Changing a nanobody against a SelB C-terminal domain

The target is a bacterial SelB C-terminal domain-containing protein, possibly just one domain of it: FKKGIDFEKLQEKNNNQMYEFLKKQGIKPEAPYNLYDFLELDRKSGDNILKKLTQKGLVVRLSHNLFIEKQALEKLMQECLNLLKNQSLDVQSMKEYFNLSRKYAIAYLEYLDKFPQVSKEAEKRFLTSI

The starting nanobody, numbered sequentially along its chain rather than by an antibody scheme, is: QVQLQESGGGLVQAGGSLRLSCAASEHISSIDAVGWFRQAPGKEREFVAAIIRDVGFTYYADSVKGRFTISRDNAKRTQYLQMSSLKPEDTAVYYCAAIPNVLGRRNPNKAGYWGQGTQVTVSS

Predicted complex (target, then binder):
Amino acid sequence: FKKGIDFEKLQEKNNNQMYEFLKKQGIKPEAPYNLYDFLELDRKSGDNILKKLTQKGLVVRLSHNLFIEKQALEKLMQECLNLLKNQSLDVQSMKEYFNLSRKYAIAYLEYLDKFPQVSKEAEKRFLTSI
Amino acid sequence: QVQLQESGGGLVQAGGSLRLSCAASEHISSIDAVGWFRQAPGKEREFVAAIIRDVGFTYYADSVKGRFTISRDNAKRTQYLQMSSLKPEDTAVYYCAAIPNVLGRRNPNKAGYWGQGTQVTVSS
Repeated sequence: FKKGIDFEKLQEKNNNQMYEFLKKQGIKPEAPYNLYDFLELDRKSGDNILKKLTQKGLVVRLSHNLFIEKQALEKLMQECLNLLKNQSLDVQSMKEYFNLSRKYAIAYLEYLDKFPQVSKEAEKRFLTSI
Repeated sequence: QVQLQESGGGLVQAGGSLRLSCAASEHISSIDAVGWFRQAPGKEREFVAAIIRDVGFTYYADSVKGRFTISRDNAKRTQYLQMSSLKPEDTAVYYCAAIPNVLGRRNPNKAGYWGQGTQVTVSS
């Protein structure tokens, strides 16, 4: 059989390419099917790689089709918390401040809602005061 | 009903250290975050630190960054707040909290479970 192919090494290369691509995209990651097309991966291979990266904690799944590199999310959340010190946040302010489409703005606000110091009132988010 | 119990508070000199613990009376499934808040006499309760459970991000109030460290031991269902370089301004009752997972777009504006609090007093 073919000895010129190291499937383990090829798999690791594909994992690294997927991770680096997501990392470069920052807070506006491509949807999975576009990512797979760019990397010339079939859906099964791409889905497996995203699952592995997520299980390792290198990537965070925010919604069905939205995967973001861990450090980009962490930095964005810290920046949102800093903004909340002086203003509320909603979809419109997230879109304007971070130059985001609505889908990203919604996903990031919903992640921010996990924070114990964040409260939501009439679709706006605030730092909790008592 | 789940109850959280803090321990490890007490009296300590400025510059000293304490480690607070928070244990759950029973397993809590589907937790988004755990955290610590504190309340000094005559002041509003304020945020201290949190862990966001899915990837373990930690966040701190500016007043405690670099001095306090939050951590969690999942096997023991216990979270910890390691406090160092303590100042008289850190004197407060410290409360632990657990935020349950909330599906959908609803965001209940409060932590789901709270402890009774543990007193930390830092003398000058």

All structures and binding effects described here come from computation, not from measurement at the bench.

The first step is N107R, which pushes predicted binding essentially nowhere. Asn107, in the binder's CDR3 loop, only grazes the target's Lys120, and arginine does the same. The longer, positively charged side chain finds no steady partner, so the starting design remains the template, the best design so far and the one on which each step builds.

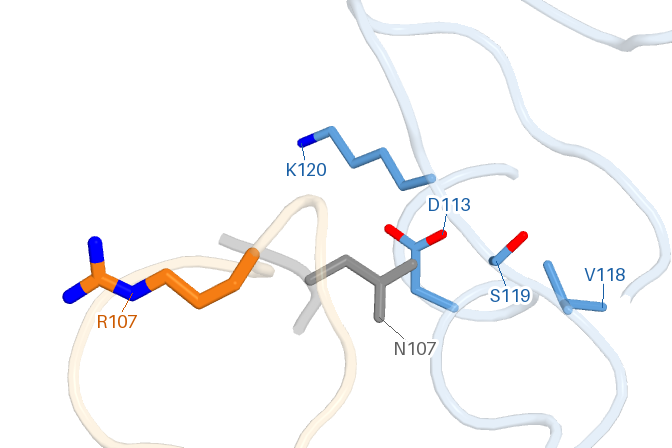
N107R beside target Asp113, Val118, Ser119 and Lys120, with the old side chain gray, the new one orange and target residues blue. Each close-up shows one of several predicted models, with close polar atoms joined by dashes; the text follows the consensus of the predictions, so the two can differ.

Judged against the template, the Y59L variant's modelled hold on the target is neither firmer nor looser. The binder's Tyr59, in CDR2, lies against target Met77, Gln78, Leu81 and Phe115 and hydrogen bonds to the backbone of Glu74. Leucine keeps only the Phe115 contact, while binder Val55 gains a backbone hydrogen bond to target Lys70. That gain may offset the losses, or tyrosine may be an imperfect fit to begin with. The template keeps Tyr59.

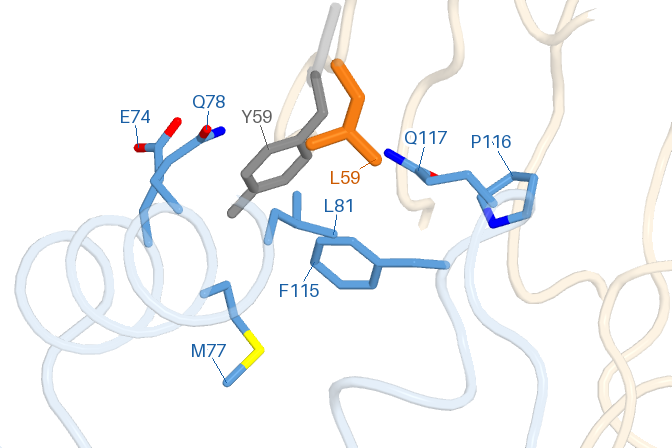
Y59L with target Glu74, Met77, Gln78, Leu81 and Phe115.

Following V102S/N107R/K110G, all in CDR3, the complex is predicted to be more stable. Position 102 has no steady contact before or after, and position 107 still just brushes target Lys120. The binder's Lys110 had no steady partner, whereas glycine comes lightly against target Val118, Ser119 and Thr128. Perhaps losing a long side chain lets the loop settle closer, but these faint contacts explain little, and no single change can take the credit. All three enter the template.

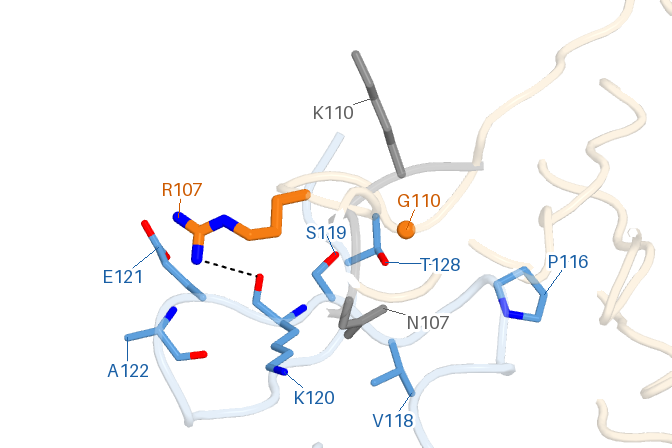
N107R and K110G near target Val118, Ser119, Lys120 and Thr128, with the old binder laid onto the new pose.

Carrying Y59F, the modelled complex appears more stable than the template. Removing the binder's hydroxyl sacrifices the hydrogen bond to target Glu74, but the ring stays against Met77, Gln78, Leu81 and Phe115, and binder Val55 now rests on target Lys70. This mostly nonpolar patch seems to value hydrophobic coverage over the hydrogen bond. That would also fit leucine, which sheds the polar group but covers less and only breaks even. Phe59 is carried forward.

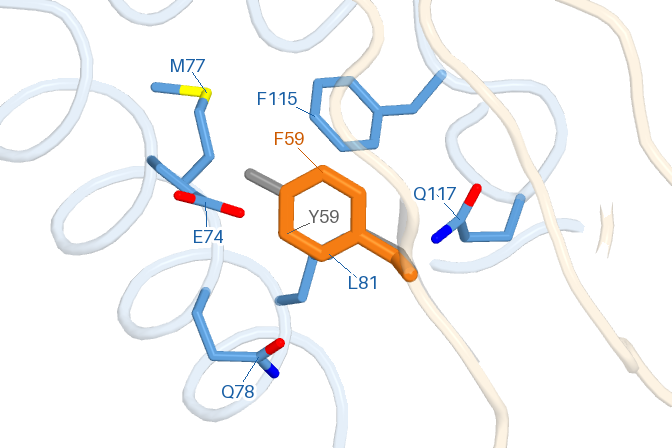
Y59F with target Glu74, Met77, Gln78, Leu81 and Phe115.

The next change, F57G, pushes predicted binding sharply downward. In the template, the CDR2 ring of Phe57 sits among target Lys70, Leu73, Glu74 and Tyr111. Even charged residues such as lysine and glutamate offer carbon stems for a ring to lean on. With glycine, no reliable binding arrangement emerges, probably because this site is left empty and the loop becomes more flexible. Phe57 stays.

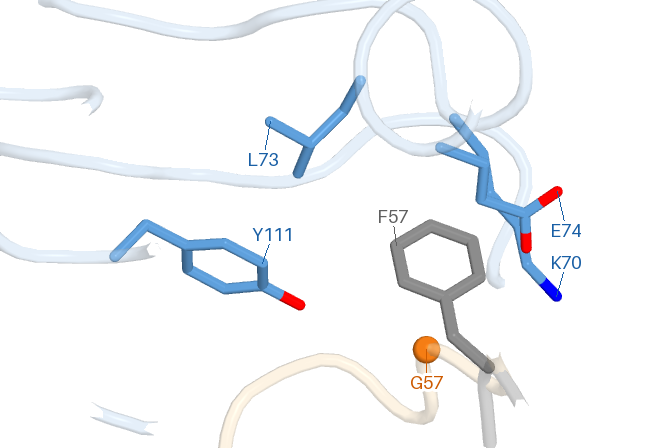
F57G with target Lys70, Leu73, Glu74 and Tyr111.

The T58I/F59P/R107Q variant's predicted hold on the target is far looser than the template's, and its position cannot be modelled with confidence. Beforehand, binder Thr58 has no steady contact, Arg107 skims target Asp113, and Phe59 covers the patch around target Met77 and Phe115. Proline is a natural suspect, since it removes the aromatic ring and constrains the backbone, but it is not tested alone. The set is dropped.

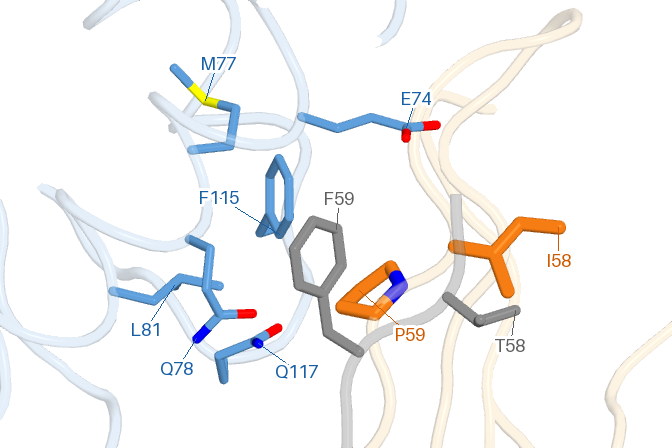
F59P and T58I near target Met77, Gln78, Leu81 and Phe115.

Following D54N/V55I/F57R, the complex is expected to be much less stable, again with no dependable placement. These changes disturb a run of CDR2 contacts: Asp54 hydrogen bonds to target Tyr111, Val55 touches target Gly57, Val60 and Lys70, and Phe57 fills the neighbouring site. Putting arginine in place of a ring beside the positive Lys70 could be costly, though the other two changes may contribute. The template is unchanged.

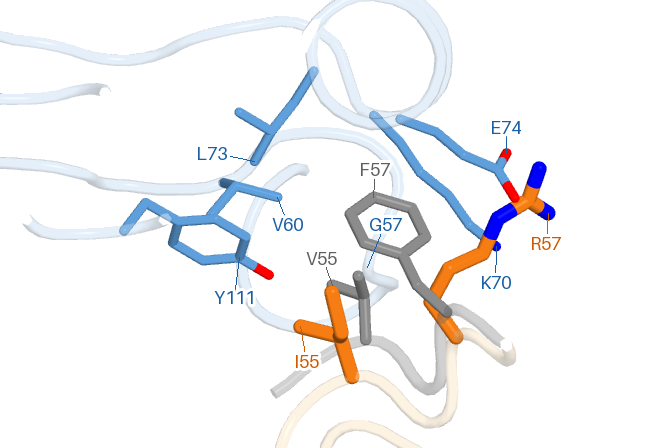
F57R and V55I near target Val60, Lys70, Leu73 and Tyr111, with the variant laid onto the earlier design's pose.

With I99L/R106L/R107N in CDR3, the modelled complex appears far less stable and has no trustworthy geometry. The template's Ile99 rests on target Pro116, while Arg106 and Arg107 only brush target Lys120 and Asp113, respectively. Leucine branches differently from isoleucine, and two positive charges disappear, but the modest old contacts do not explain so large a loss. None of these changes is kept.

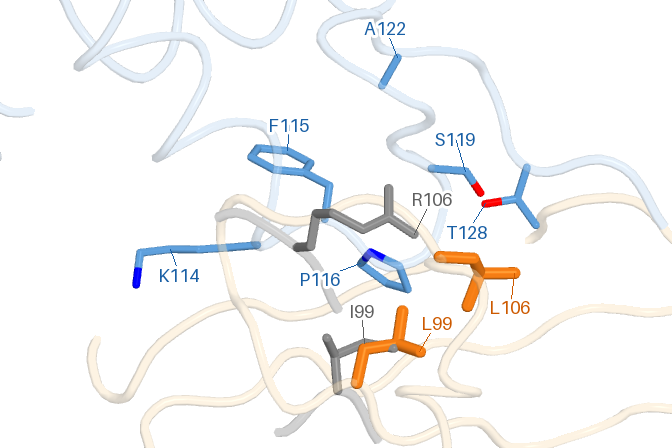
R106L and I99L near target Lys114, Pro116, Ser119 and Thr128, with the variant laid onto the earlier design's pose.

Basically, F57T pushes predicted binding far downward, leaving no credible docked structure. Threonine is short and partly polar, and presumably cannot span target Lys70, Leu73, Glu74 and Tyr111 as the binder's phenylalanine does. Since it lacks glycine's flexibility yet fares very poorly too, the missing ring is the likelier common cause. The template retains Phe57.

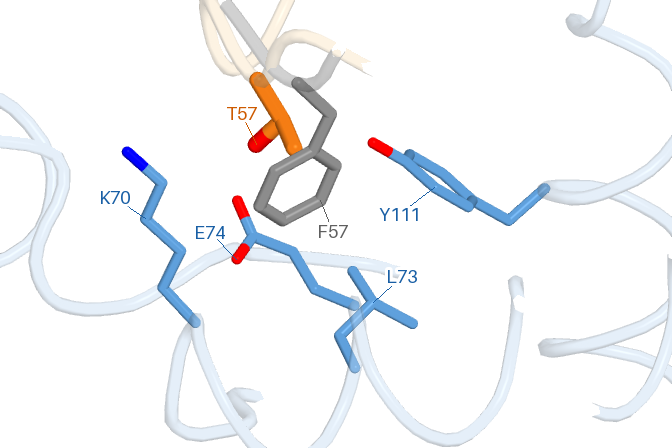
F57T with target Lys70, Leu73, Glu74 and Tyr111.

Judged against the template, I52F/D54E/R105K has a much looser computed hold. In CDR2, the binder's Ile52 touches target Phe115, and phenylalanine reaches Tyr111 and Lys114 as well. However, Glu54 loses the hydrogen bond and close contact that Asp54 made with Tyr111, and position 105 stays unengaged. Binder Val55 trades its packing on target Gly57 and Lys70 for a backbone hydrogen bond to Lys70, and framework Glu44 gains one to target Ser129. The new contacts apparently do not repay the disturbance around Tyr111, and the set is discarded.

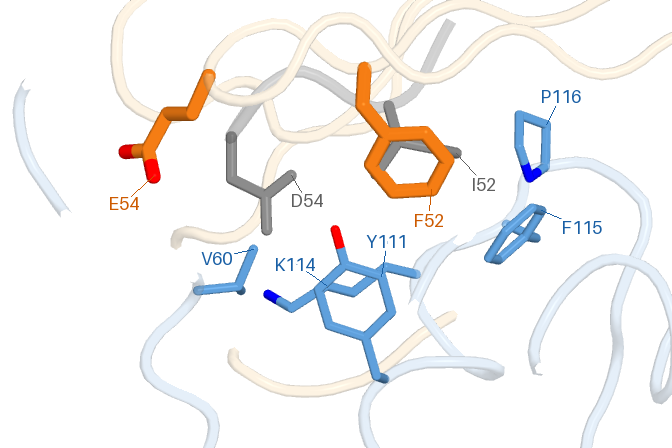
I52F and D54E with target Val60, Tyr111, Lys114 and Phe115.

Following V55W/R105A/R106Y, the predicted complex is far less stable. The binder's Trp55 keeps valine's contact with target Val60, reaches Tyr111 and makes a backbone hydrogen bond to Lys70, but binder Asp54 loses its hold on Tyr111 entirely. Ala105 newly meets target Asp113 and Lys120, Tyr106 loses arginine's faint touch on Lys120, and Phe59 adds target Glu74. The bulky tryptophan may displace Asp54, although the lost arginines could also matter. The template stands.

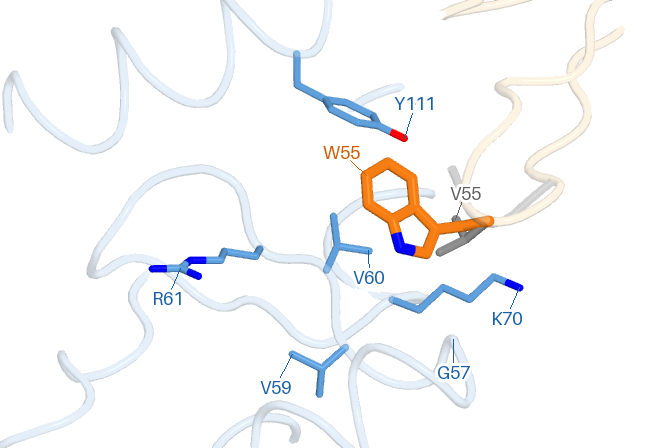
V55W with target Gly57, Val60, Lys70 and Tyr111.

Carrying P100V, the modelled complex appears about as stable as the template. Neither proline nor valine at this CDR3 position makes steady contact with the target, and the loop seems not to depend on proline's rigidity. Pro100 remains.

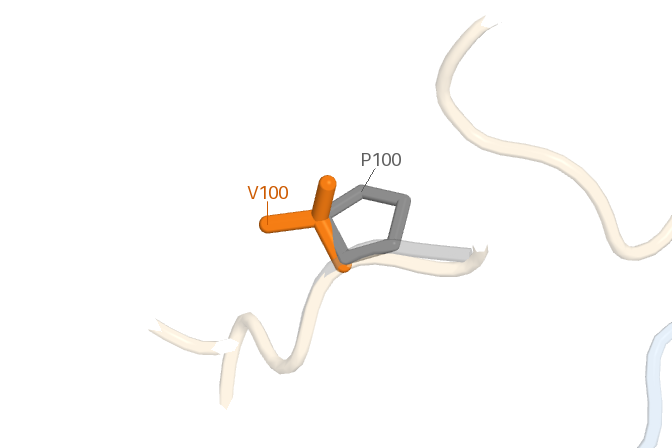
P100V, with no target residue close enough to be drawn.

The change I99V pushes predicted binding upward. The binder's Ile99 touches target Pro116, while valine, one carbon smaller, touches both Pro116 and Lys114. Elsewhere, framework Phe37 meets target Gln117, Arg107 forms a backbone-to-backbone hydrogen bond with target Lys120, and the backbone of Gly110 bonds to target Ser119. A smaller side chain plausibly lets CDR3 seat more closely along the target's strand. Val99 joins the template.

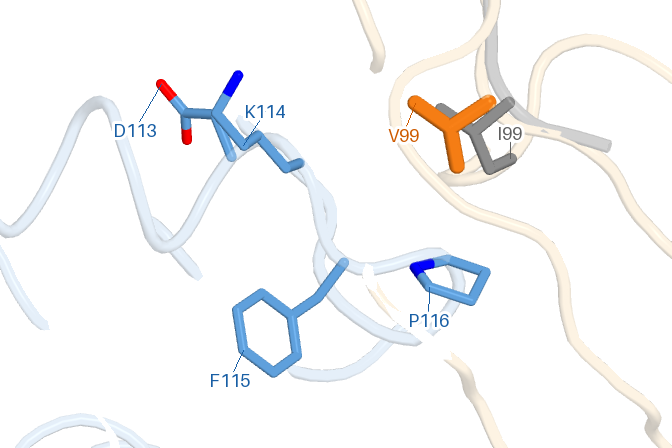
I99V with target Asp113, Lys114, Phe115 and Pro116.

Against this template, the A111W variant's expected hold is far looser. The binder's Ala111, in CDR3, nestles against target Pro116 and shares a backbone hydrogen bond with it. Tryptophan still touches Pro116, but that bond goes and the binder shifts. Framework Phe37 leaves target Pro116 and Gln117, and Arg45 leaves target Ile130, which Phe47 picks up instead. There seems to be too little room for a large ring, so Ala111 stays.

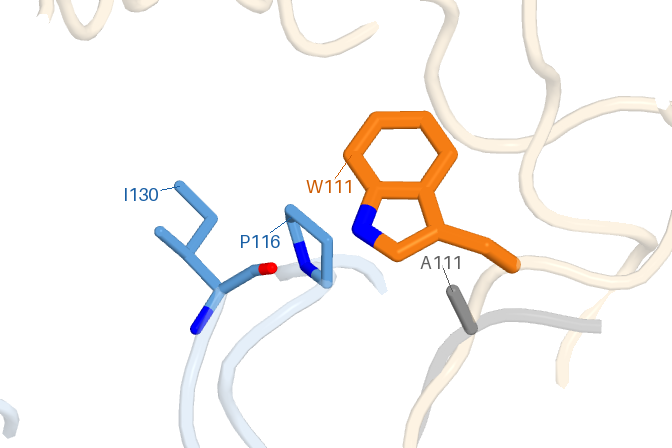
A111W with target Pro116 and Ile130.

Following V55T, the complex is computed to be more stable. The binder's Val55 lies against target Val60 and Lys70. Threonine has nearly the same shape, with a hydroxyl replacing a methyl group. It keeps the Val60 contact, hydrogen bonds to target Tyr111, and engages Lys70 through a backbone hydrogen bond. Adding a polar partner without adding bulk probably accounts for the gain, and Thr55 is carried forward.

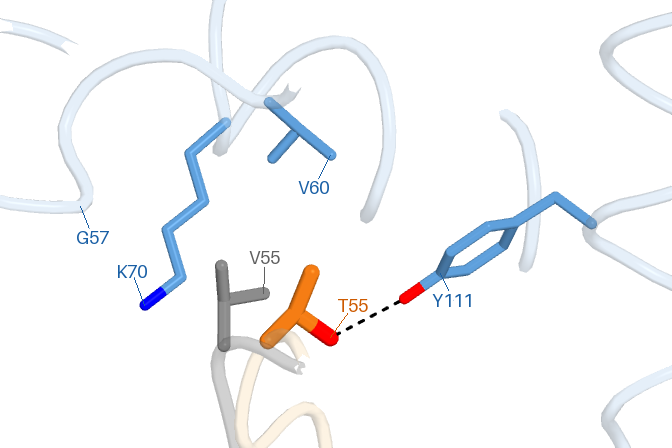
V55T with target Gly57, Val60, Lys70 and Tyr111.

With V34M/T55L/R106H, the modelled complex appears much less stable than the template. Position 34, in CDR1, grazes target Pro116 either way. Leu55 keeps the contact with target Val60 but loses threonine's hydrogen bonds to Lys70 and Tyr111. Arg106 has by now formed a salt bridge with target Glu121, which histidine reduces to simple contact. Binder Ile52 and Ser102 also lose target Tyr111 and Asp113, respectively. Polar losses in both loops likely add up, and the set is not kept.

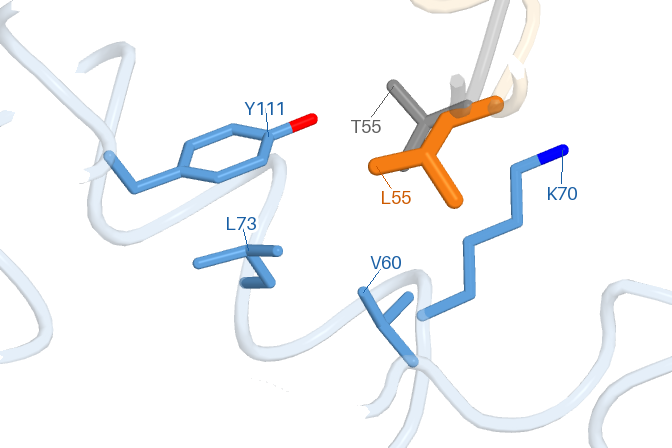
T55L with target Val60, Lys70, Leu73 and Tyr111.

Basically, F57W pushes predicted binding downward, though less severely than glycine or threonine did. Tryptophan meets the same target residues as phenylalanine: Lys70, Leu73, Glu74 and Tyr111. Its binder neighbours suffer, however, as Ile52 loses target Lys114, Thr55 loses its backbone bond to Lys70, and Phe59 loses target Met77. The site seems to suit an aromatic ring, but the larger one crowds CDR2. Phe57 stays.

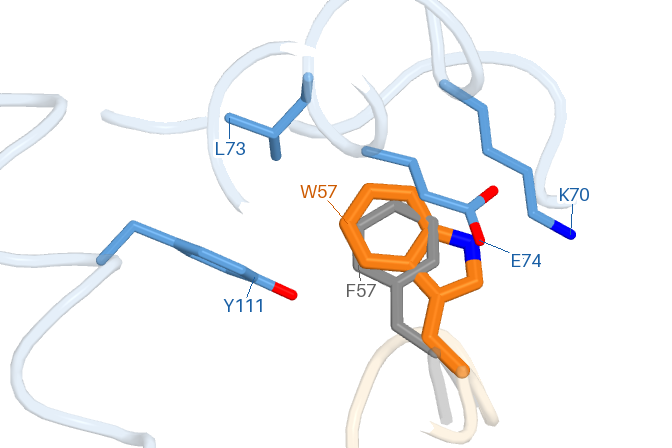
F57W with target Lys70, Leu73, Glu74 and Tyr111.

The best design overall carries V55T/Y59F/I99V/V102S/N107R/K110G. It has a confidently modelled interface and is predicted to bind far better than the starting nanobody: QVQLQESGGGLVQAGGSLRLSCAASEHISSIDAVGWFRQAPGKEREFVAAIIRDTGFTFYADSVKGRFTISRDNAKRTQYLQMSSLKPEDTAVYYCAAVPNSLGRRRPNGAGYWGQGTQVTVSS

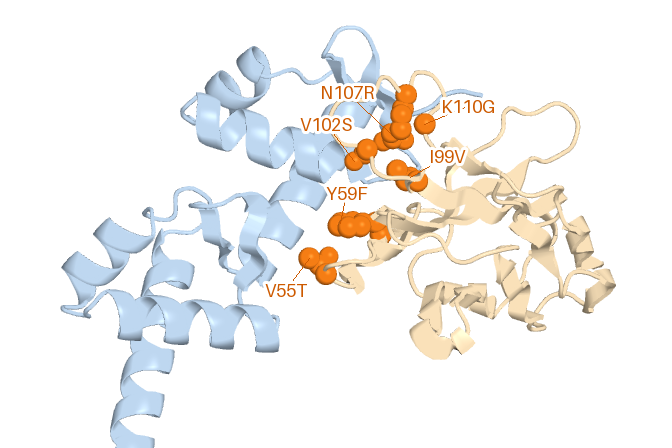
The final complex, with the target pale blue, the binder pale orange and the side chains that differ from the start as orange spheres.

The predictions favor a binder that covers the target's helical face with two phenylalanines: Phe57 among Lys70, Leu73, Glu74 and Tyr111, and Phe59 against Met77, Gln78, Leu81 and Phe115. Beside them, they favor short polar side chains, Asp54 and Thr55, that hydrogen bond to target Tyr111. Around target Pro116 they favor compact residues, Val99 and Ala111, supported by binder Phe37 and Ala50. In the final model, the backbone of CDR3, including Arg107 and Gly110, bonds to target Ser119 and Lys120, and the framework holds target Ile130. Salt bridges join binder Asp32, Asp62 and Arg106 to target Lys114, Lys85 and Glu121, respectively, though none is tested in isolation.

The predictions disfavor shrinking or enlarging the ring at binder position 57 and adding bulk at 111. Less certainly, because these changes come only in groups, they disfavor proline at 59, larger residues at 52, 54 or 55, and replacing Arg106.